User: What surface does the antibody Fv cover on this target, a HEPN domain-containing protein from Flavobacteriaceae?

Target: MKPKTHSEHNYEVCEFLLSDGRFYDWVVTTAFYSALHLVQEEIFPFSDDEAFTYSSFEQYFSKQLKEGTKISKHQSTIKLVEQRIKGAGNLYRSLHDMCRTCRYRNYHVSPKKAKVAKSYLDKIRELVDSNVG

Starting Fv: VH: EVKLQQSGAELVKPGASVKLSCTASGFTFTYGYAHWVKQRPGQGLEWIGRIDLSDRKAKYDPKFQGKATITVDMYSNIAYLRLTSLTSEDTAVYYCGRDVSFKGIGLWGAGTTVTVSS VL: DIELTQSPSSVPVTLGESVSISCRSSTSNRYSDSPPPFYWFLQRPGQSPQLLIYYVSYRFSGVSDRFSGSGSGTDFTLRISRVEAGDFGVYYCLQRIPSLYTFGSGTKLEIK

Backbone model:
């Protein structure tokens, strides 16, 4: 039996919490963390056009800073997610923003918003599954 | 089933041209790279070039500049390799392969045999 | 121009043995703190190549942990432990610098 990945673990928690119905803010949070781990596993490692190989979003952004980037780490991450998993960038952005809102602003999350977060996660999973080669 | 389907064997005369096709099945050519690789009978692999599916610009090994042209038709989901001025040195199996994000050529076609004979 | 020289060109191996295959690049790695885009492929008789290892040491999806890659600078090694019947064929290294790719000369793994 293979150990579950961090993405799979968060996915199962997300599904459990959605069906449980008492902690919709944590449905959003676990949906985001499942997506985060999934995109990290899919994207890294990768080499750029200059043949430098990146192992993490942190390393990628650090090199971008040294090269004079003016955008935030968050925006850099979204761009990279879209470049490497076509169609996932805006889904990832939405999950990140929903998670940030419920953790730092207002933890009251409707069942409808929780279901939207889960659907975005499911769409990202489909895109990763079709990302062959 | 996700695969690359390559066109059938070609028997061609010296001096002619041939156009080989590589069709994505079970997915679409939307981004990443399509590669072409040559293998002469009993010999090793030679990288011909690749096309960036996002902007449709190709890059070639200098050895194949002027010999090979790589294109893609995004509507039909087909990558092409055109070989011109064929000689006996072009007799080989030609493989197409897909690479997403430079992690390597992880999906390969079965190859197309081109035989150049008078 | 970059050349990848593999050694040996052929190696006879008994089932269950371990074997190492070498690939030497004529060009050193551009970055000391980053593995280069360096790959290993297996081509079984009558089949298309298949990707085994990418970025020196990462196993491609579905590849047995009996395969491991290592190396730095100009010298790279593929190790195959407990060789099985399905491991026989020709092994190729491949390196990208920066946008051009070069295959190694090949190493045939055959039954002793």
């Amino acid at each position: 039996m293979k150990p579950k990945t961090h993405s799979e673990h968060n996915y199962e928690v997300c599904e459990f919490l959605l069906s449980d119905g008492r902690f919709y803010d944590w449905v959003v949070t676990t949906a985001f963390y499942s997506a985060l781990h999934l995109v990290q596993e899919e994207i890294f490692p990768f080499s750029d056009d200059e043949a430098f190989t990146y192992s993490s979003f942190e390393q990628y952004f650090s090199k971008q800073l040294k090269e004079g980037t003016k955008i935030s780490k968050h925006q850099s991450t979204i761009k990279l997610v879209e470049q490497r998993i076509k169609g996932a960038g805006n889904l990832y952005r939405s999950l990140h923003d929903m998670c940030r809102t419920c953790r730092y602003r207002n933890y009251h999350v409707s069942p409808k918003k929780a279901k939207v977060a889960k659907s975005y996660l499911d769409k990202i999973r489909e895109l990763v599954d079709s990302n062959v080669g | 089933e996700v695969k690359l389907q390559q066109s059938g064997a070609e028997l061609v005369k010296p001096g002619a041209s041939v156009k080989l096709s590589c069709t994505a099945s079970g997915f679409t050519f939307t981004y990443g790279y399509a590669h072409w690789v040559k293998q002469r009978p009993g010999q090793g692999l030679e990288w011909i070039g690749r096309i960036d599916l996002s902007d449709r610009k190709a890059k070639y090994d200098p050895k194949f500049q002027g010999k090979a042209t790589i294109t893609v038709d995004m509507y039909s989901n087909i990558a092409y390799l055109r070989l011109t001025s064929l000689t006996s040195e072009d007799t080989a199996v030609y493989y197409c392969g897909r690479d997403v994000s430079f992690k390597g050529i992880g999906l390969w076609g079965a190859g197309t045999t081109v035989t150049v004979s008078s | 121009d970059i050349e990848l020289t593999q050694s040996p060109s052929s190696v006879p191996v008994t089932l269950g043995e371990s074997v190492s295959i070498s690939c030497r690049s004529s060009t050193s790695n551009r970055y000391s703190d980053s593995p280069p885009p360096f790959y290993w492929f297996l081509q079984r008789p009558g089949q298309s190549p298949q990707l085994l290892i990418y970025y020196v040491s990462y196993r491609f999806s579905g590849v047995s942990d009996r395969f491991s890659g290592s190396g730095s600078g100009t010298d790279f090694t593929l190790r195959i432990s407990r060789v099985e019947a399905g491991d026989f064929g020709v092994y190729y290294c491949l390196q990208r610098i920066p946008s051009l790719y070069t295959f190694g000369s090949g190493t045939k793994l055959e039954i002793k």

Model: It covers the target's strands and loops from Glu42 to Thr53, a patch around Arg84, and the C-terminal tail around Val132. Numbering runs sequentially along each chain, including the heavy (HC) and light (LC) chains, rather than by an antibody scheme. All structures and effects on binding here come from computation, not measurement.

User: Each trial is compared with the parent sequence, the best so far. What comes of arginine in place of HC Lys103, with glutamate in place of LC Arg96?

Model: This pair is predicted to be very harmful. In the parent sequence, Lys103 and Arg96 hydrogen-bond to the backbone of target Glu42 and Asp48, respectively. The variant cannot be placed reliably, so its contacts are unknown, but glutamate plausibly clashes in charge with this acidic stretch.

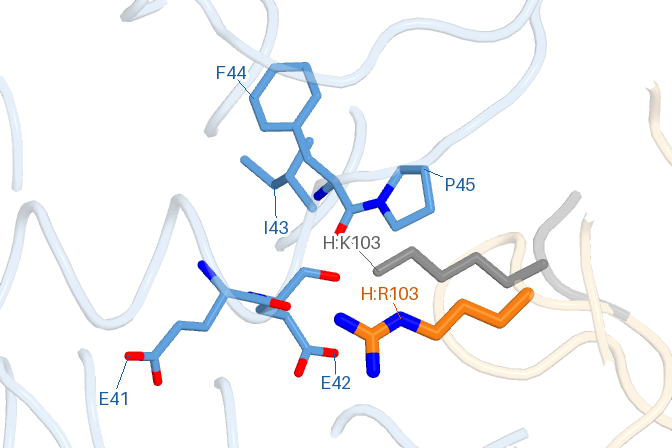
Arginine in place of HC Lys103, overlaid on the earlier pose near target Glu41 to Pro45, with the old side chain gray, the new orange and target residues blue. The close-ups each come from a single predicted structure, whose polar contacts are dashed; the text counts only contacts that most of the models share.

User: How about methionine in place of HC Gly106 and alanine in place of LC Phe60?

Model: Together they are predicted to be harmful. Both original residues graze target Gly133. Methionine now rests against it, while alanine loses touch. Contacts this small do not explain the decline.

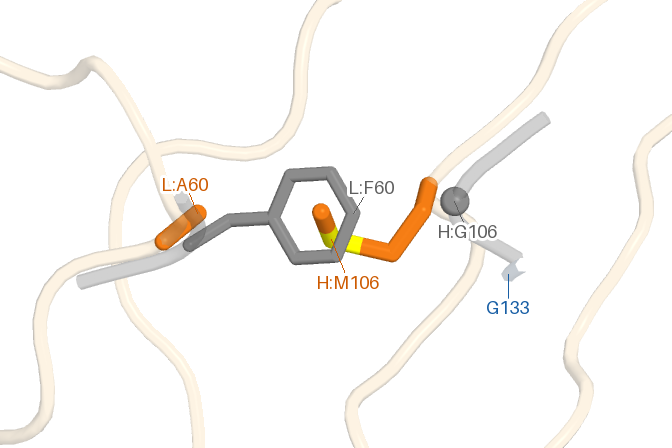
Methionine in place of HC Gly106 and alanine in place of LC Phe60, beside target Gly133.

User: And glycine in place of LC Ser34, with alanine in place of LC Pro37?

Model: The prediction is that this is severely harmful. In CDR-L1, Ser34 lies against target Phe52, and Pro37 against target Ser47 and Ala51. No dependable complex emerges after the swaps. Adding glycine and removing proline may leave the loop too flexible.

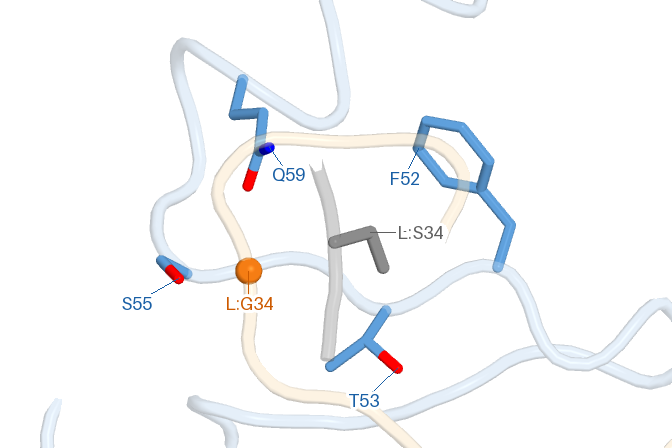
Glycine in place of LC Ser34, near target Phe52, Thr53, Ser55 and Gln59.

User: What about valine in place of both HC Tyr31 and LC Tyr55?

Model: That is predicted to be helpful, and the variant becomes the parent sequence. HC Tyr31 lies along target Arg84 to Lys86 and hydrogen-bonds to the Arg84 backbone and Asn131; valine only skims target Gln83 and Arg84. LC Val55 keeps the tyrosine's contact with target Pro45 and Thr53 but gives up Phe46 and Ser47.

Meanwhile, HC Thr30 reaches target Lys86, and HC Phe102 meets target Phe46 and forms a backbone hydrogen bond with Ser47. Smaller side chains may let neighbors settle closer, though neither swap can be credited alone.

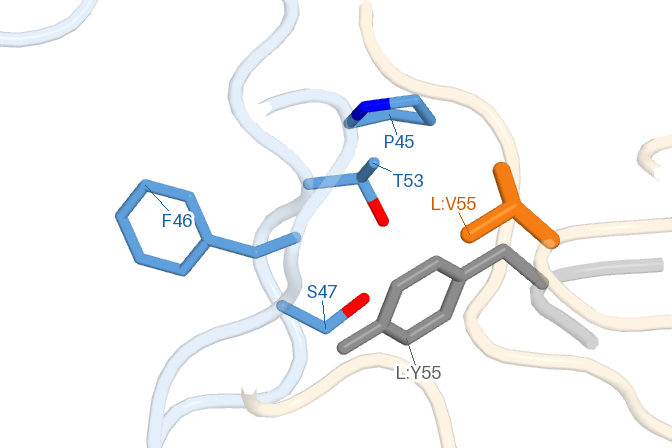
Valine in place of LC Tyr55, with target Pro45, Phe46, Ser47 and Thr53.

User: What happens with isoleucine in place of HC Leu107 and glycine in place of LC Tyr58?

Model: These swaps are predicted to be harmful. Isoleucine keeps leucine's contact with target Val132 and adds Gly133, but glycine leaves target Pro45 without the tyrosine ring. HC Arg98 also loses its hydrogen bond to the target Val132 backbone. Aromatic rings pair well with proline, so that loss may contribute.

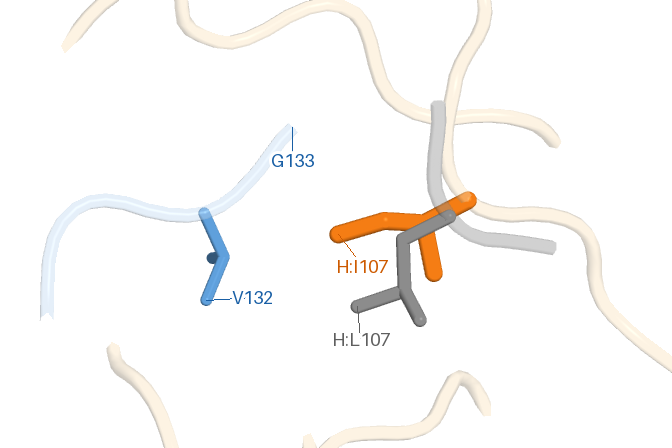
Isoleucine in place of HC Leu107, beside target Val132 and Gly133.

User: Suppose we take arginine in place of HC Phe102 and lysine in place of LC Phe60?

Model: The combination is predicted to be helpful, so both swaps join the parent sequence. Arginine, in CDR-H3, preserves phenylalanine's contacts with target Phe46 and Arg84 and the backbone bond to Ser47. Lysine lets go of target Gly133, while HC Phe27 gains contact with target Val132.

The contacts do not readily explain the gain, since the new arginine sits near the like charge of target Arg84. Added positive charge may suit the acidic surface overall.

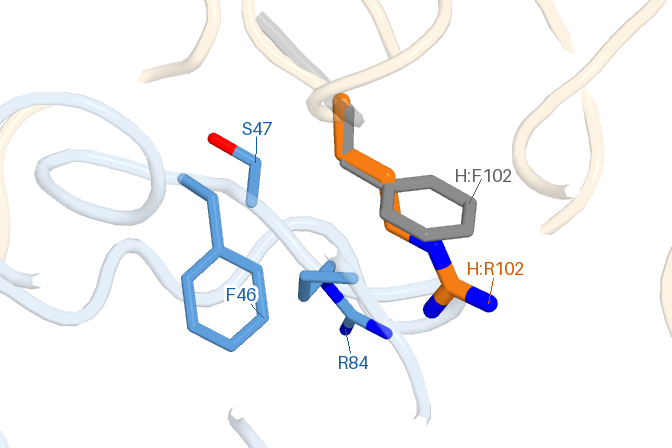
Arginine in place of HC Phe102, with target Phe46, Ser47 and Arg84.

User: What of histidine in place of HC Arg50 and glycine in place of HC Asp99?

Model: This trial is predicted to be strongly harmful. Arg50 forms a salt bridge with target Asp49 that the shorter, mostly neutral histidine does not replace. Glycine drops Asp99's faint contact with target Gly133, and HC Arg102 leaves target Phe46 and Arg84. The lost bridge is a likely cause, though glycine could also unsettle CDR-H3.

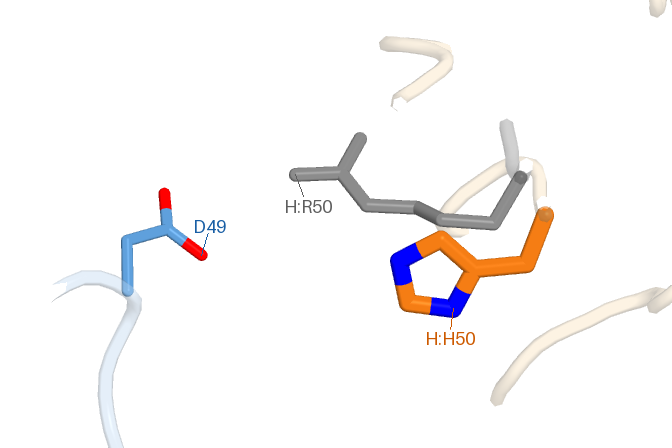
Histidine in place of HC Arg50, near target Asp49.

User: How do tyrosine in place of LC Ser34 and proline in place of LC Ser99 fare?

Model: They are predicted to be very harmful. Ser34 touches target Phe52 and hydrogen-bonds to the Thr53 backbone, while Ser99 bonds backbone to backbone with target Asp49. The variant's placement is too uncertain to read. Tyrosine may crowd the site, and proline restricts the backbone and has no amide hydrogen to donate.

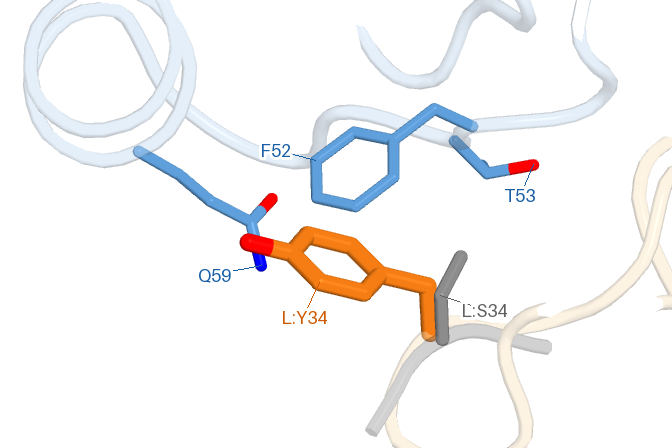
Tyrosine in place of LC Ser34, near target Phe52, Thr53 and Gln59.

User: And tryptophan in place of HC Arg102, with valine in place of LC Pro35?

Model: That pairing is predicted to be harmful. Tryptophan retains the contacts with target Phe46, Ser47 and Arg84 without the like charge. Valine keeps proline's backbone bond to target Thr53 but no longer nestles against it. LC Arg30 also loses its salt bridge to target Glu50, and HC Phe27 leaves target Val132, suggesting a wider shift.

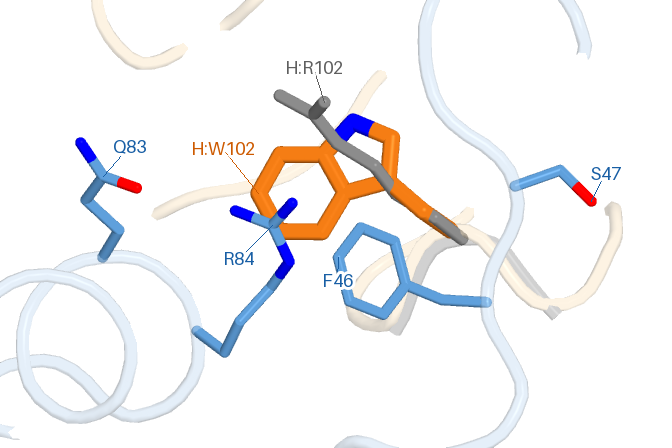
Tryptophan in place of HC Arg102, with target Phe46, Ser47, Gln83 and Arg84.

User: What about isoleucine in place of HC Phe27 and threonine in place of LC Tyr58?

Model: In the predictions, this is markedly harmful. The parent sequence sets these rings against target Val132 and Pro45, respectively, and the variant yields no trustworthy arrangement. Shorter, branched side chains may cover those nonpolar spots poorly.

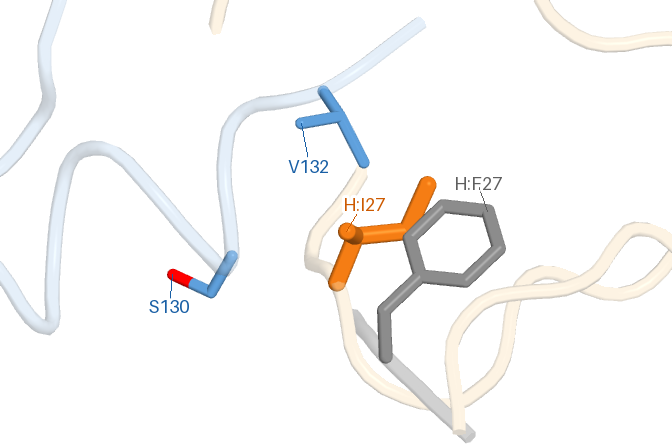
Isoleucine in place of HC Phe27, near target Ser130 and Val132.

User: What follows from leucine in place of LC Pro35 and valine in place of LC Pro37?

Model: Replacing both prolines is predicted to be harmful. Valine still meets target Ser47 and Ala51, but leucine keeps only the backbone bond to target Thr53. As with valine at LC position 35, the bridge to target Glu50 and HC Phe27's contact disappear. The repetition suggests that Pro35 helps hold the loop's shape.

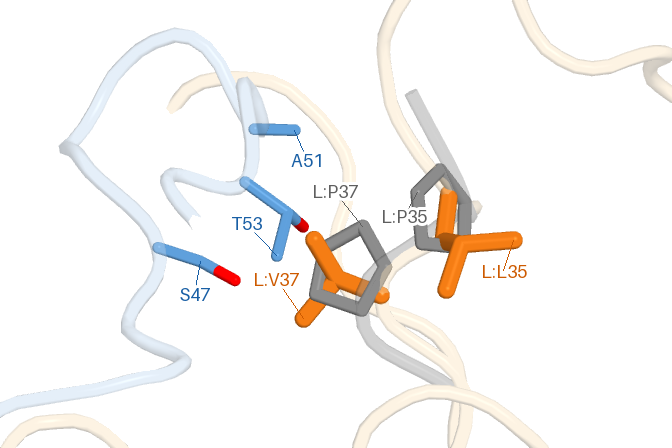
Leucine in place of LC Pro35 and valine in place of LC Pro37, with target Ser47, Ala51 and Thr53.

User: How about phenylalanine in place of HC Gly106 and glutamate in place of LC Asp33?

Model: The result is predicted to be highly harmful. Both originals only brush the target; phenylalanine now presses on target Val132 and Gly133, and glutamate on target Phe52. However, HC Arg98 loses its bond to the target Val132 backbone, and LC Arg96 its salt bridge with target Asp49. Like methionine earlier, phenylalanine may be too bulky here, though neither is tried alone.

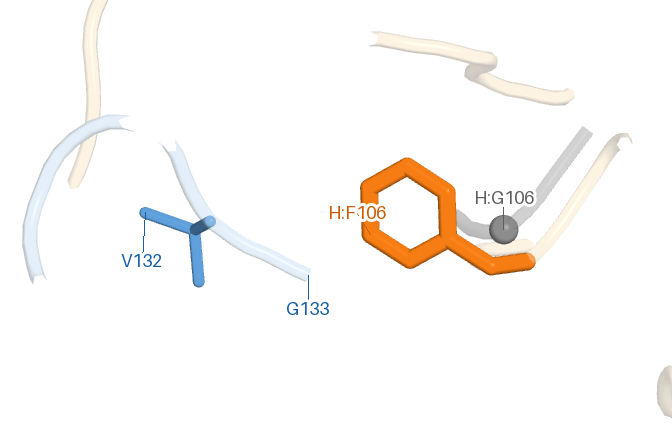
Phenylalanine in place of HC Gly106, beside target Val132 and Gly133.

User: And isoleucine in place of LC Tyr31, with histidine in place of LC Pro98?

Model: These are predicted to be harmful together. Isoleucine keeps contact with target Phe52 but loses tyrosine's contact with Ala51 and its hydrogen bond to the Glu50 backbone. Histidine gives up proline's seat against target Glu50 and merely grazes Asp49. Salt bridges from LC Arg30 and Arg96 vanish too, so the acidic loop seems less well held.

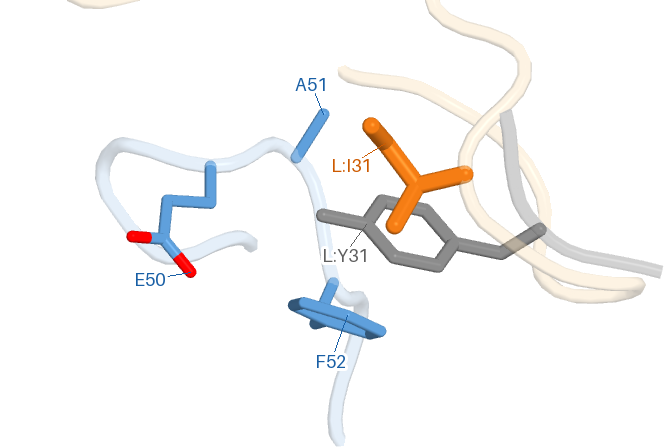
Isoleucine in place of LC Tyr31, with target Glu50, Ala51 and Phe52.

User: What about threonine in place of HC Lys103 and glycine in place of LC Ser99?

Model: This change is predicted to be harmful. Lys103 lies along target Ile43 to Pro45 and hydrogen-bonds to the backbone of Glu41, Glu42 and Phe44. Threonine bonds to the target Gly133 backbone instead. Glycine preserves serine's backbone bond with target Asp49, so the likelier loss is lysine, whose long, charged side chain suits clustered carbonyls.

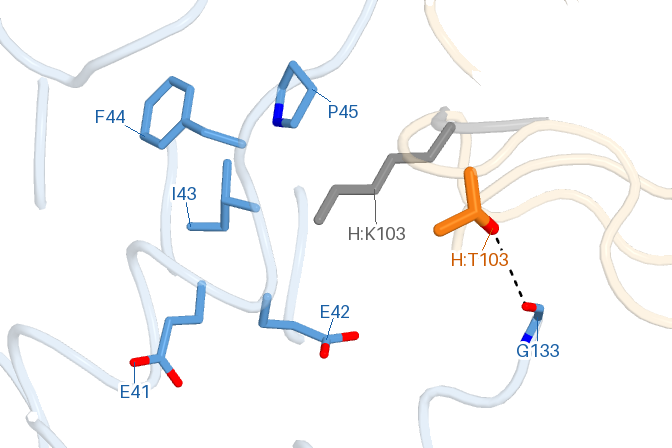
Threonine in place of HC Lys103, with target Glu41 to Pro45 and Gly133.

User: Which design comes out best overall?

Model: The best carries valine in place of HC Tyr31 and LC Tyr55, arginine in place of HC Phe102, and lysine in place of LC Phe60. It is predicted to bind far better than the start, with a confidently modelled interface.

Final Fv: VH: EVKLQQSGAELVKPGASVKLSCTASGFTFTVGYAHWVKQRPGQGLEWIGRIDLSDRKAKYDPKFQGKATITVDMYSNIAYLRLTSLTSEDTAVYYCGRDVSRKGIGLWGAGTTVTVSS VL: DIELTQSPSSVPVTLGESVSISCRSSTSNRYSDSPPPFYWFLQRPGQSPQLLIYVVSYRKSGVSDRFSGSGSGTDFTLRISRVEAGDFGVYYCLQRIPSLYTFGSGTKLEIK

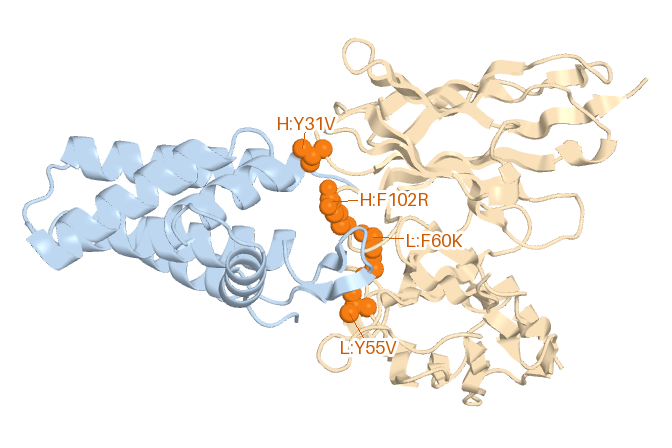
The whole final complex, with the target pale blue, the binder pale orange and side chains that differ from the start as orange spheres.

User: So what does this target want from a binder?

Model: The predictions favor positive side chains facing its acidic loop: HC Arg50 and LC Arg96 at target Asp49, and LC Arg30 at target Glu50. They also favor HC Lys103 at the backbone around target Glu42, HC Arg98 at the target Val132 backbone, and HC Arg102 against target Phe46.

Aromatic rings appear to suit LC Tyr58 on target Pro45, LC Tyr31 on target Phe52 and HC Phe27 on target Val132, whereas compact valines serve at HC position 31 and LC position 55. The predictions disfavor replacing LC Ser34 or the CDR-L1 prolines at 35 and 37, adding bulk at HC Gly106, or removing positive charge opposite the acidic loop. Because every swap comes paired, each single-position preference remains an inference.